Substitutions in a minibinder against an HxlR family transcriptional regulator

The target was an HxlR family transcriptional regulator from the Bacteroidota/Chlorobiota group.

Target sequence, possibly a single domain: MEQITDTSIDFRACPVRNVLGRFSDKWSMLVLMGIHESKTGILRFSDLKRRIPDCSQKMLSQTLKNLERNHLVNRRQYPEVPPRVEYSLTDTGKSLMPPVNALVEWALDHFNDVVGNS

Starting binder sequence: PSAAERFRENLKENGDDSFLTFALYIRIMAGNLSEQDIRRFFRLLERQGNEEGIRLFRMVVEELRSQ

Modelled complex:
């Protein structure tokens, strides 16, 4: 099979960097962790704001939109009065959490080695 | 404020890595702080010389273990 364009698209450095860029910012990783660590795996906006109090409402909203656009988070609105909106991880989002947790644990072990003693 | 909230504020005043601070707070709020996480974080606080942080984190751990 000699489909160079198919092979080039599947492995090229742009695909890896592109994918990592969709969730590697601080707030995206914290949102994913917040949902993943919850007891039910389902949180409302206010639940996330409480778990990440230093993330502004504007930034949290934008972060959730981006994660939904990138297929890492599900958003579901229930037609109640008042409306209930819930966020959960997609299967793809769930599969991302072991690597994310490994990086957090690595950072905890190597913080002083990387940034130096202060 | 709760011990967890006071601990978060202490870390912000004494630390420079807001991601690790916030990530750990998420684990505390979820009640998902493993024994390994506890040991790692005490080690971090000790290296920083953060005596008040050590006191506060001990209170957080006690509260979580009482559940």
């Amino acid at each position: 099979m000699e489909q160079i364009t198919d092979t080039s698209i599947d492995f090229r450095a742009c695909p890896v960097r592109n994918v990592l860029g969709r969730f590697s910012d601080k707030w995206s990783m914290l949102v994913l962790m917040g949902i993943h660590e919850s007891k039910t795996g389902i949180l409302r906006f206010s639940d996330l704001k409480r778990r990440i109090p230093d993330c502004s409402q504007k930034m949290l909203s934008q972060t959730l939109k981006n994660l939904e656009r990138n297929h890492l988070v599900n958003r579901r609105q229930y037609p109640e009065v008042p409306p209930r909106v819930e966020y959960s991880l997609t299967d793809t989002g769930k599969s991302l959490m072991p690597p994310v947790n490994a990086l957090v644990e690595w950072a905890l072990d190597h913080f002083n080695d990387v940034v130096g003693n202060s | 404020p709760s011990a967890a909230e006071r601990f978060r504020e202490n870390l912000k005043e004494n630390g420079d890595d807001s991601f690790l601070t916030f990530a750990l707070y998420i684990r505390i709020m979820a009640g998902n702080l493993s024994e390994q996480d506890i040991r790692r974080f005490f080690r971090l606080l000790e290296r920083q010389g953060n005596e008040e942080g050590i006191r506060l984190f001990r209170m957080v751990v006690e509260e979580l273990r009482s559940q």

All structures and binding outcomes described here were predicted by computation, and none was measured experimentally.

1. The binder substitution p.Phe22Ser ranked better than the starting design. In helix 2, phenylalanine had touched target Lys26, Trp27, Leu30 and Asp54, whereas serine reached only Leu30. Improvement despite lost contacts suggested that the large ring fitted this partly charged patch poorly. The variant became the working design.

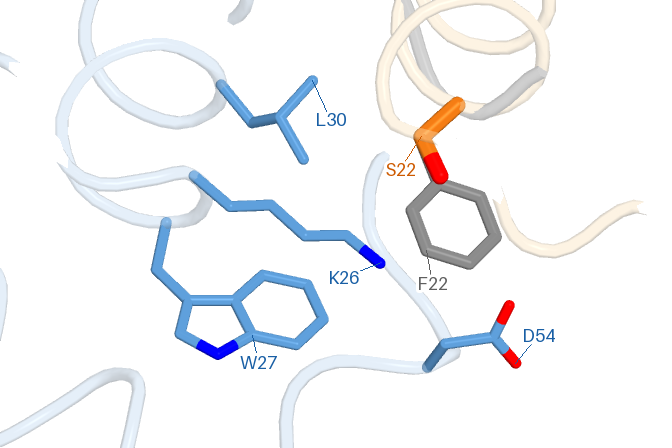
Binder p.Phe22Ser, with the old side chain in gray, the new in orange, and target Lys26, Trp27, Leu30 and Asp54 in blue. Only one of the repeated predictions is pictured each time, with dashes for its possible hydrogen bonds; the text counts only contacts that most of the models share.

2. Predicted affinity was essentially unchanged by p.Arg27Lys. Arginine in helix 2 had formed a salt bridge with target Glu105, and lysine paired with target Glu37 instead. Keeping the positive charge apparently allowed one acidic partner to replace another. The working design retained arginine.

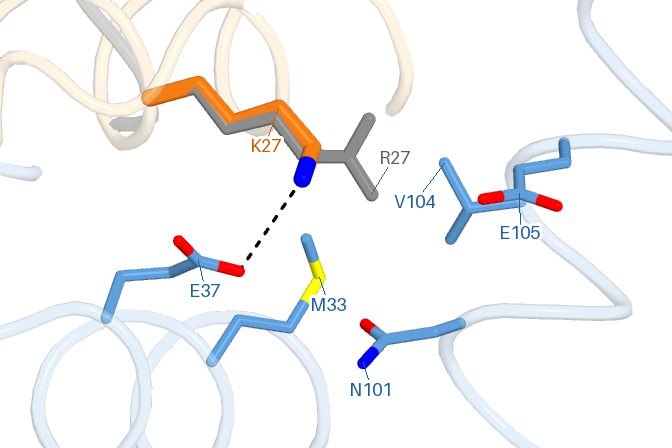
Binder p.Arg27Lys with target Met33, Glu37, Asn101, Val104 and Glu105.

3. With p.Leu20Met, the binder ranked about level with the working design. Leucine in helix 2 had rested against target Ala107 and Leu108, while methionine met only Leu108. Binder Leu24 also lost target Leu108, but binder Ile26 gained target Gly34 and Arg51, possibly compensating. The substitution was not kept.

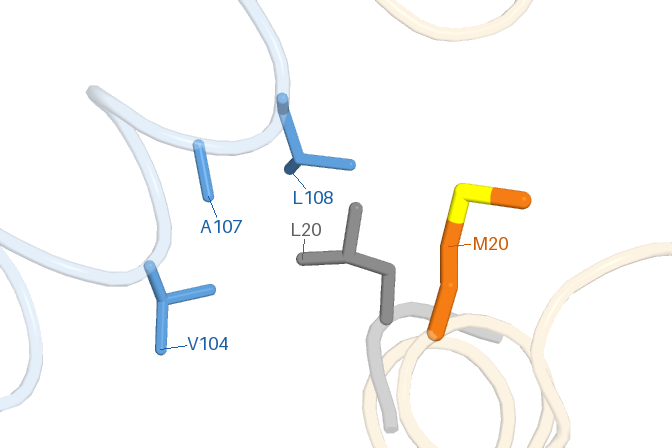
Binder p.Leu20Met with target Val104, Ala107 and Leu108.

4. The pair p.Ala30Ser and p.Asn32Asp was disfavored by the calculation and discarded. Serine preserved alanine's contact from helix 2 to target Glu37. In the following loop, asparagine had hydrogen-bonded to both the backbone and side chain of Glu37, but aspartate held no lasting contact. Repulsion between carboxylates was a plausible cause, although neither substitution was tested alone.

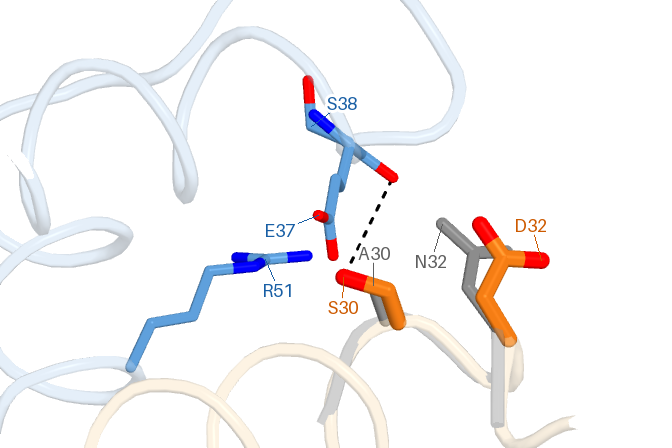
Binder p.Ala30Ser and p.Asn32Asp with target Glu37, Ser38 and Arg51.

5. Predicted affinity fell when p.Leu24Ile and p.Tyr25Leu were combined in helix 2. Binder position 24 still touched target Leu108. Tyrosine had lain against target Arg51 and Pro53, and the shorter leucine engaged neither. Target Asp54 also lost its salt bridge with binder Arg8 and its packing with binder Lys12. Removing the ring may have loosened this region, and the pair was dropped.

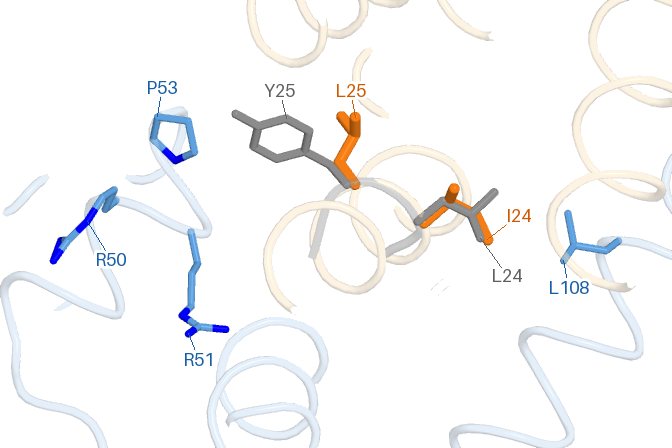
Binder p.Leu24Ile and p.Tyr25Leu with target Arg50, Arg51, Pro53 and Leu108.

6. The p.Asn32Lys variant was expected to be a weaker binder than the working design. Lysine in this loop touched target Glu37 and kept the hydrogen bond to its backbone, but lost the one to its side chain. Opposite charge seemed a poor replacement for the geometry of the short amide, so asparagine stayed.

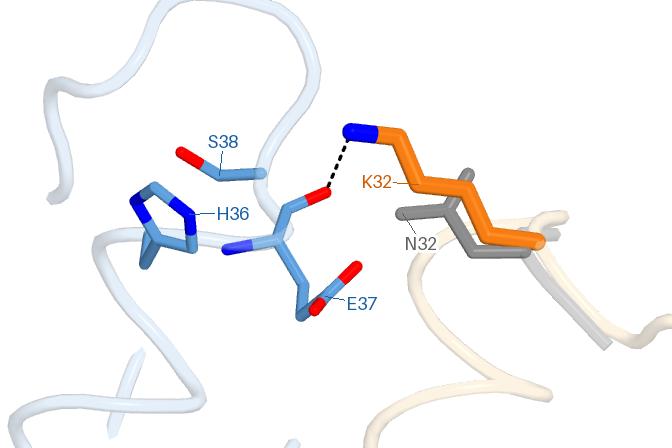
Binder p.Asn32Lys with target His36, Glu37 and Ser38.

7. Together, p.Ala23Ile and p.Phe41Ile were favored by the calculation, and both entered the working design. In helix 2, Ile23 kept alanine's contact with target Met33 and added target Val104, while binder Phe19, Leu24 and Ile26 lost contact with target Val104, Leu108 and Met33, respectively. Neither side chain at position 41, in helix 3, touched the target consistently. This round alone could not assign the gain to either substitution.

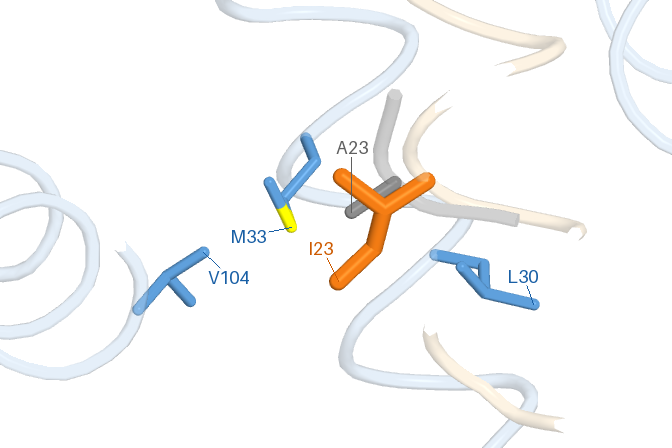
Binder p.Ala23Ile with target Leu30, Met33 and Val104.

8. Introducing p.Arg8Ala lowered predicted affinity. From helix 1, arginine had reached a target loop, lying against Pro53 and forming a salt bridge with Asp54. Alanine had neither the length nor the charge for these interactions, which probably explained the decline. Arginine was retained.

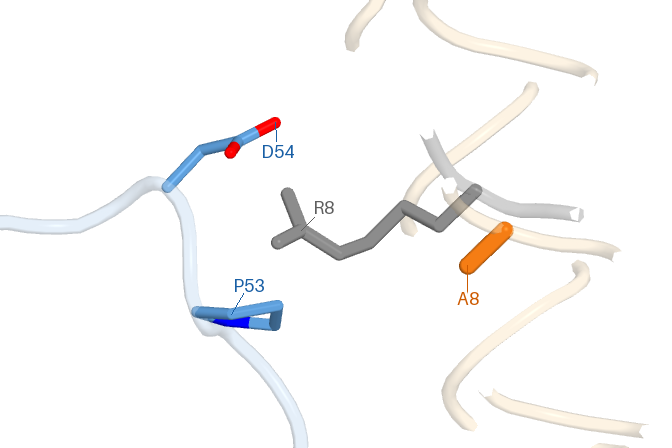
Binder p.Arg8Ala with target Pro53 and Asp54.

9. A variant carrying p.Ser22Met and p.Arg40Asn ranked worse and was set aside. Methionine extended beyond target Leu30 to Trp27 and Asp54, much as phenylalanine had. In helix 3, arginine's salt bridges with target Glu105 and Asp109 disappeared, and asparagine only grazed target Leu108 and Asp109. Renewed bulk, lost charge pairing or both could have been responsible.

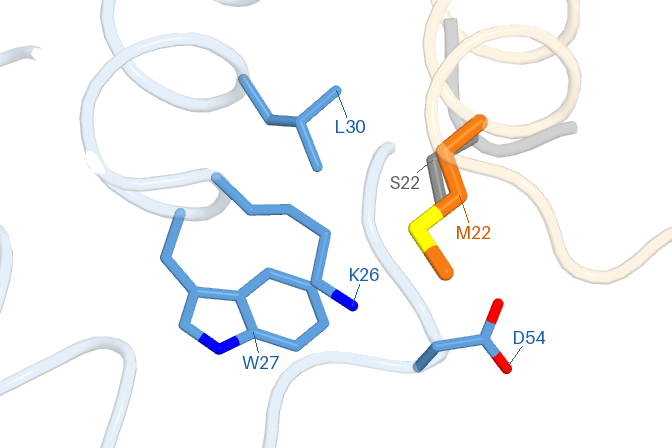
Binder p.Ser22Met with target Lys26, Trp27, Leu30 and Asp54.

10. The calculation was indifferent to p.Arg47Thr. Both arginine and threonine made only marginal contact with target Asn112, suggesting that this helix 3 position contributed little in that design. Threonine was not carried forward.

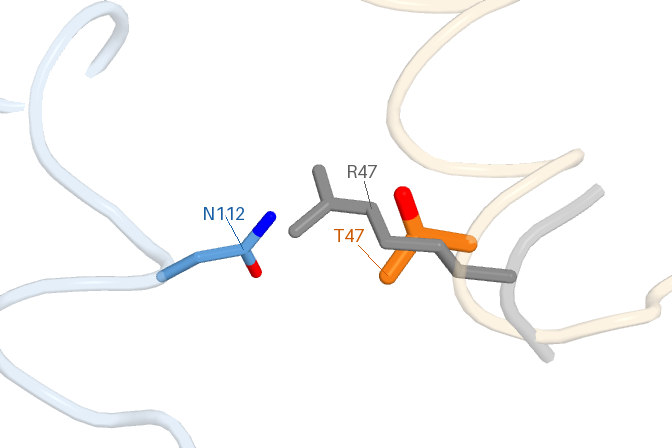
Binder p.Arg47Thr with target Asn112.

11. Predicted affinity rose with the reversion p.Ile23Ala, which was adopted into the working design. Alanine touched target Met33 and Val104, as isoleucine had, and binder Asp16, Phe19 and Leu24 gained contact with target Phe111, Val104 and Leu108, respectively. Target Glu105 lost its salt bridge with binder Arg27 but was no longer near the like charge of binder Asp37. The small side chain probably let its neighbors settle closer. Only p.Phe41Ile now separated this design from that of round 1, pointing to it as the source of the gain in round 7, although that round's contacts did not explain why.

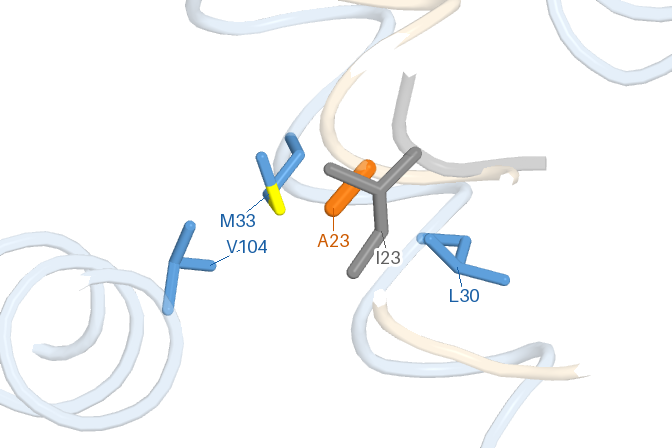
Binder p.Ile23Ala with target Leu30, Met33 and Val104.

12. The combination of p.Asp16Tyr and p.Leu20Met ranked worse, and neither was kept. Aspartate in the binder loop and leucine in helix 2 had both touched target Phe111. Neither replacement did, although methionine kept target Ala107 and Leu108. Binder Phe19 and Ala23 also lost target Val104, and binder Leu44 lost its backbone hydrogen bond with target Asn112. Poorer coverage of the hydrophobic surface was a likely cause. Methionine alone had been neutral in round 3, hinting at tyrosine or the pairing, but in a different background.

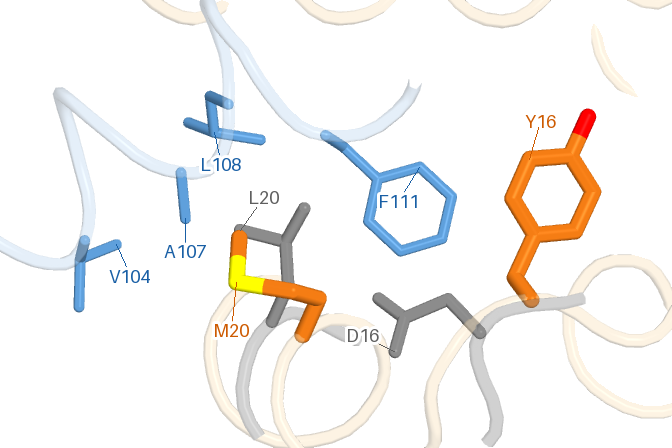
Binder p.Asp16Tyr and p.Leu20Met with target Val104, Ala107, Leu108 and Phe111.

13. The substitution p.Ala23Met was expected to give a weaker binder. Methionine added target Leu108 to alanine's contacts with Met33 and Val104, but binder Asp16, Leu20 and Leu24 lost target Phe111, Ala107 and Leu108, respectively. Like isoleucine, it appeared to take up room at its neighbors' expense. Alanine remained.

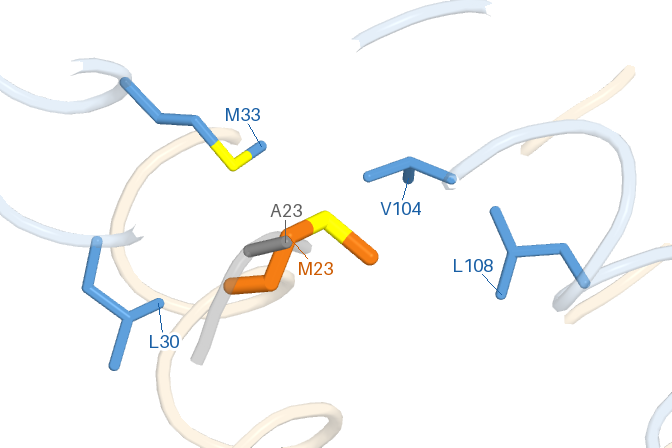
Binder p.Ala23Met with target Leu30, Met33, Val104 and Leu108.

14. Pairing p.Asn14His with p.Gln48Arg left the ranking about the same. Position 14 in helix 1 had no persistent target partner before or after. In helix 3, glutamine had brushed target Phe111 and Asn112, and arginine settled against Phe111. Loss of the backbone hydrogen bond between binder Leu44 and target Asn112 may have offset this. The working design was unchanged.

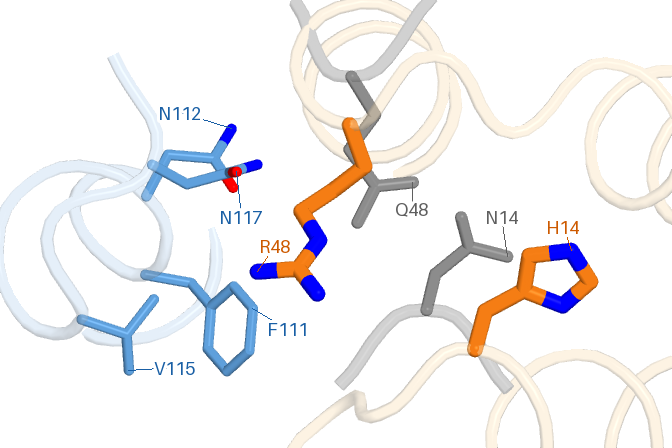
Binder p.Asn14His and p.Gln48Arg with target Phe111, Asn112, Val115 and Asn117.

15. After p.Asp37Thr, predicted affinity held roughly steady. Aspartate in helix 3 had only skimmed target Leu108, whereas threonine hydrogen-bonded to target Glu105. Binder Arg27 switched its salt bridge from target Glu37 to Glu105, and binder Asp16 lost target Phe111. These changes seemed to cancel, and threonine was not adopted.

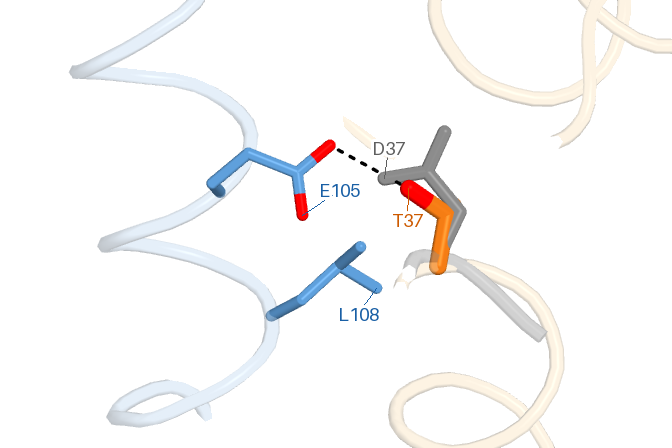
Binder p.Asp37Thr with target Glu105 and Leu108.

16. The p.Phe19Lys variant ranked far worse and was rejected. The ring in helix 2 had nestled among target Lys26, Met29, Leu30 and Val104, and lysine retained only Leu30. Binder Ala23 and Ile26 lost target Val104 and Gly34, respectively, and binder Asn32 lost its hydrogen bond to the side chain of target Glu37. Placing a positive charge in a largely hydrophobic site, beside a target lysine, probably unsettled the wider interface.

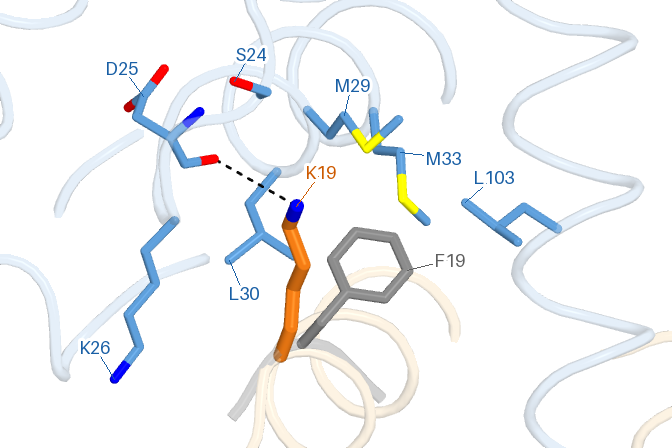
Binder p.Phe19Lys with target residues including Lys26, Met29, Leu30 and Met33.

17. On its own, p.Leu24Ile was neither favored nor disfavored, and leucine was kept. Both isomers reached target Leu108 from helix 2. This tolerance suggested that p.Tyr25Leu had caused the decline in round 5, although the working design had since changed.

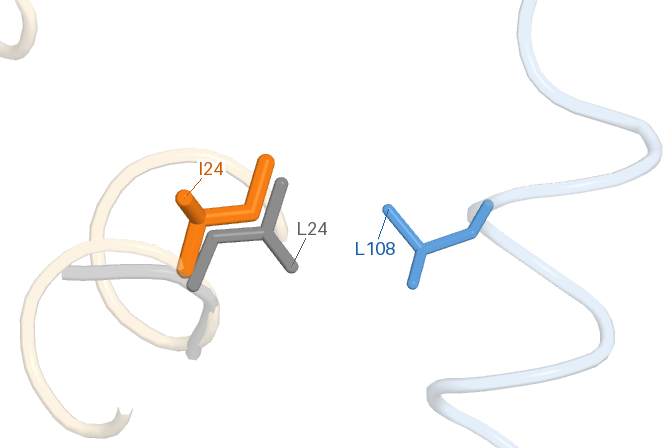
Binder p.Leu24Ile with target Leu108.

The best design overall was that of round 11. It carried p.Phe22Ser and p.Phe41Ile, ranked far better than the start and had a confidently predicted interface.

Final binder sequence: PSAAERFRENLKENGDDSFLTSALYIRIMAGNLSEQDIRRIFRLLERQGNEEGIRLFRMVVEELRSQ

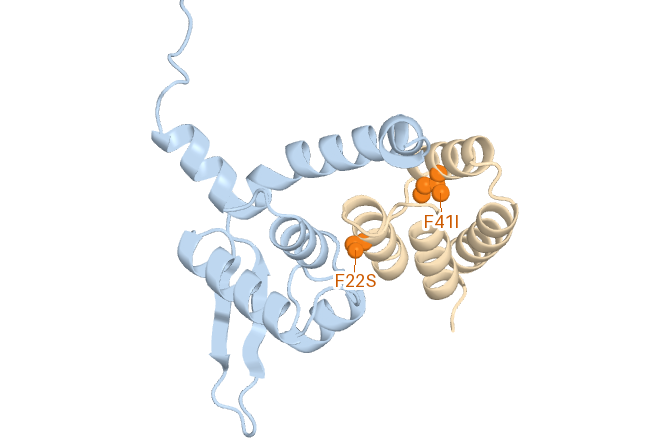
The final complex, with the target in pale blue, the binder in pale orange and the side chains of binder Ser22 and Ile41 as orange spheres.

The predictions favored a hydrophobic center on binder helix 2. Aromatic Phe19 lay against target Met29, Leu30 and Val104, aliphatic Leu20 and Leu24 covered target Leu108, and Ile26, never varied, spanned target Leu30 and Met33. Small side chains were preferred at binder positions 22 and 23. Isoleucine was preferred to phenylalanine at binder position 41, where it touched target Leu108 in the final model.

Around this center, the calculation favored binder Arg8 and probably Tyr25 near target Pro53, and the neutral amide of binder Asn32 at target Glu37. Binder Lys12 paired with target Asp54, and binder Arg40 with target Glu105 and Asp109, although neither contribution was isolated. Binder positions 14, 27, 37, 47 and 48 tolerated the substitutions tried. The predictions argued against lysine at binder position 19 above all, and also against either charge at 32, truncation at 8, and bulk at 22 or 23, even where it added contacts.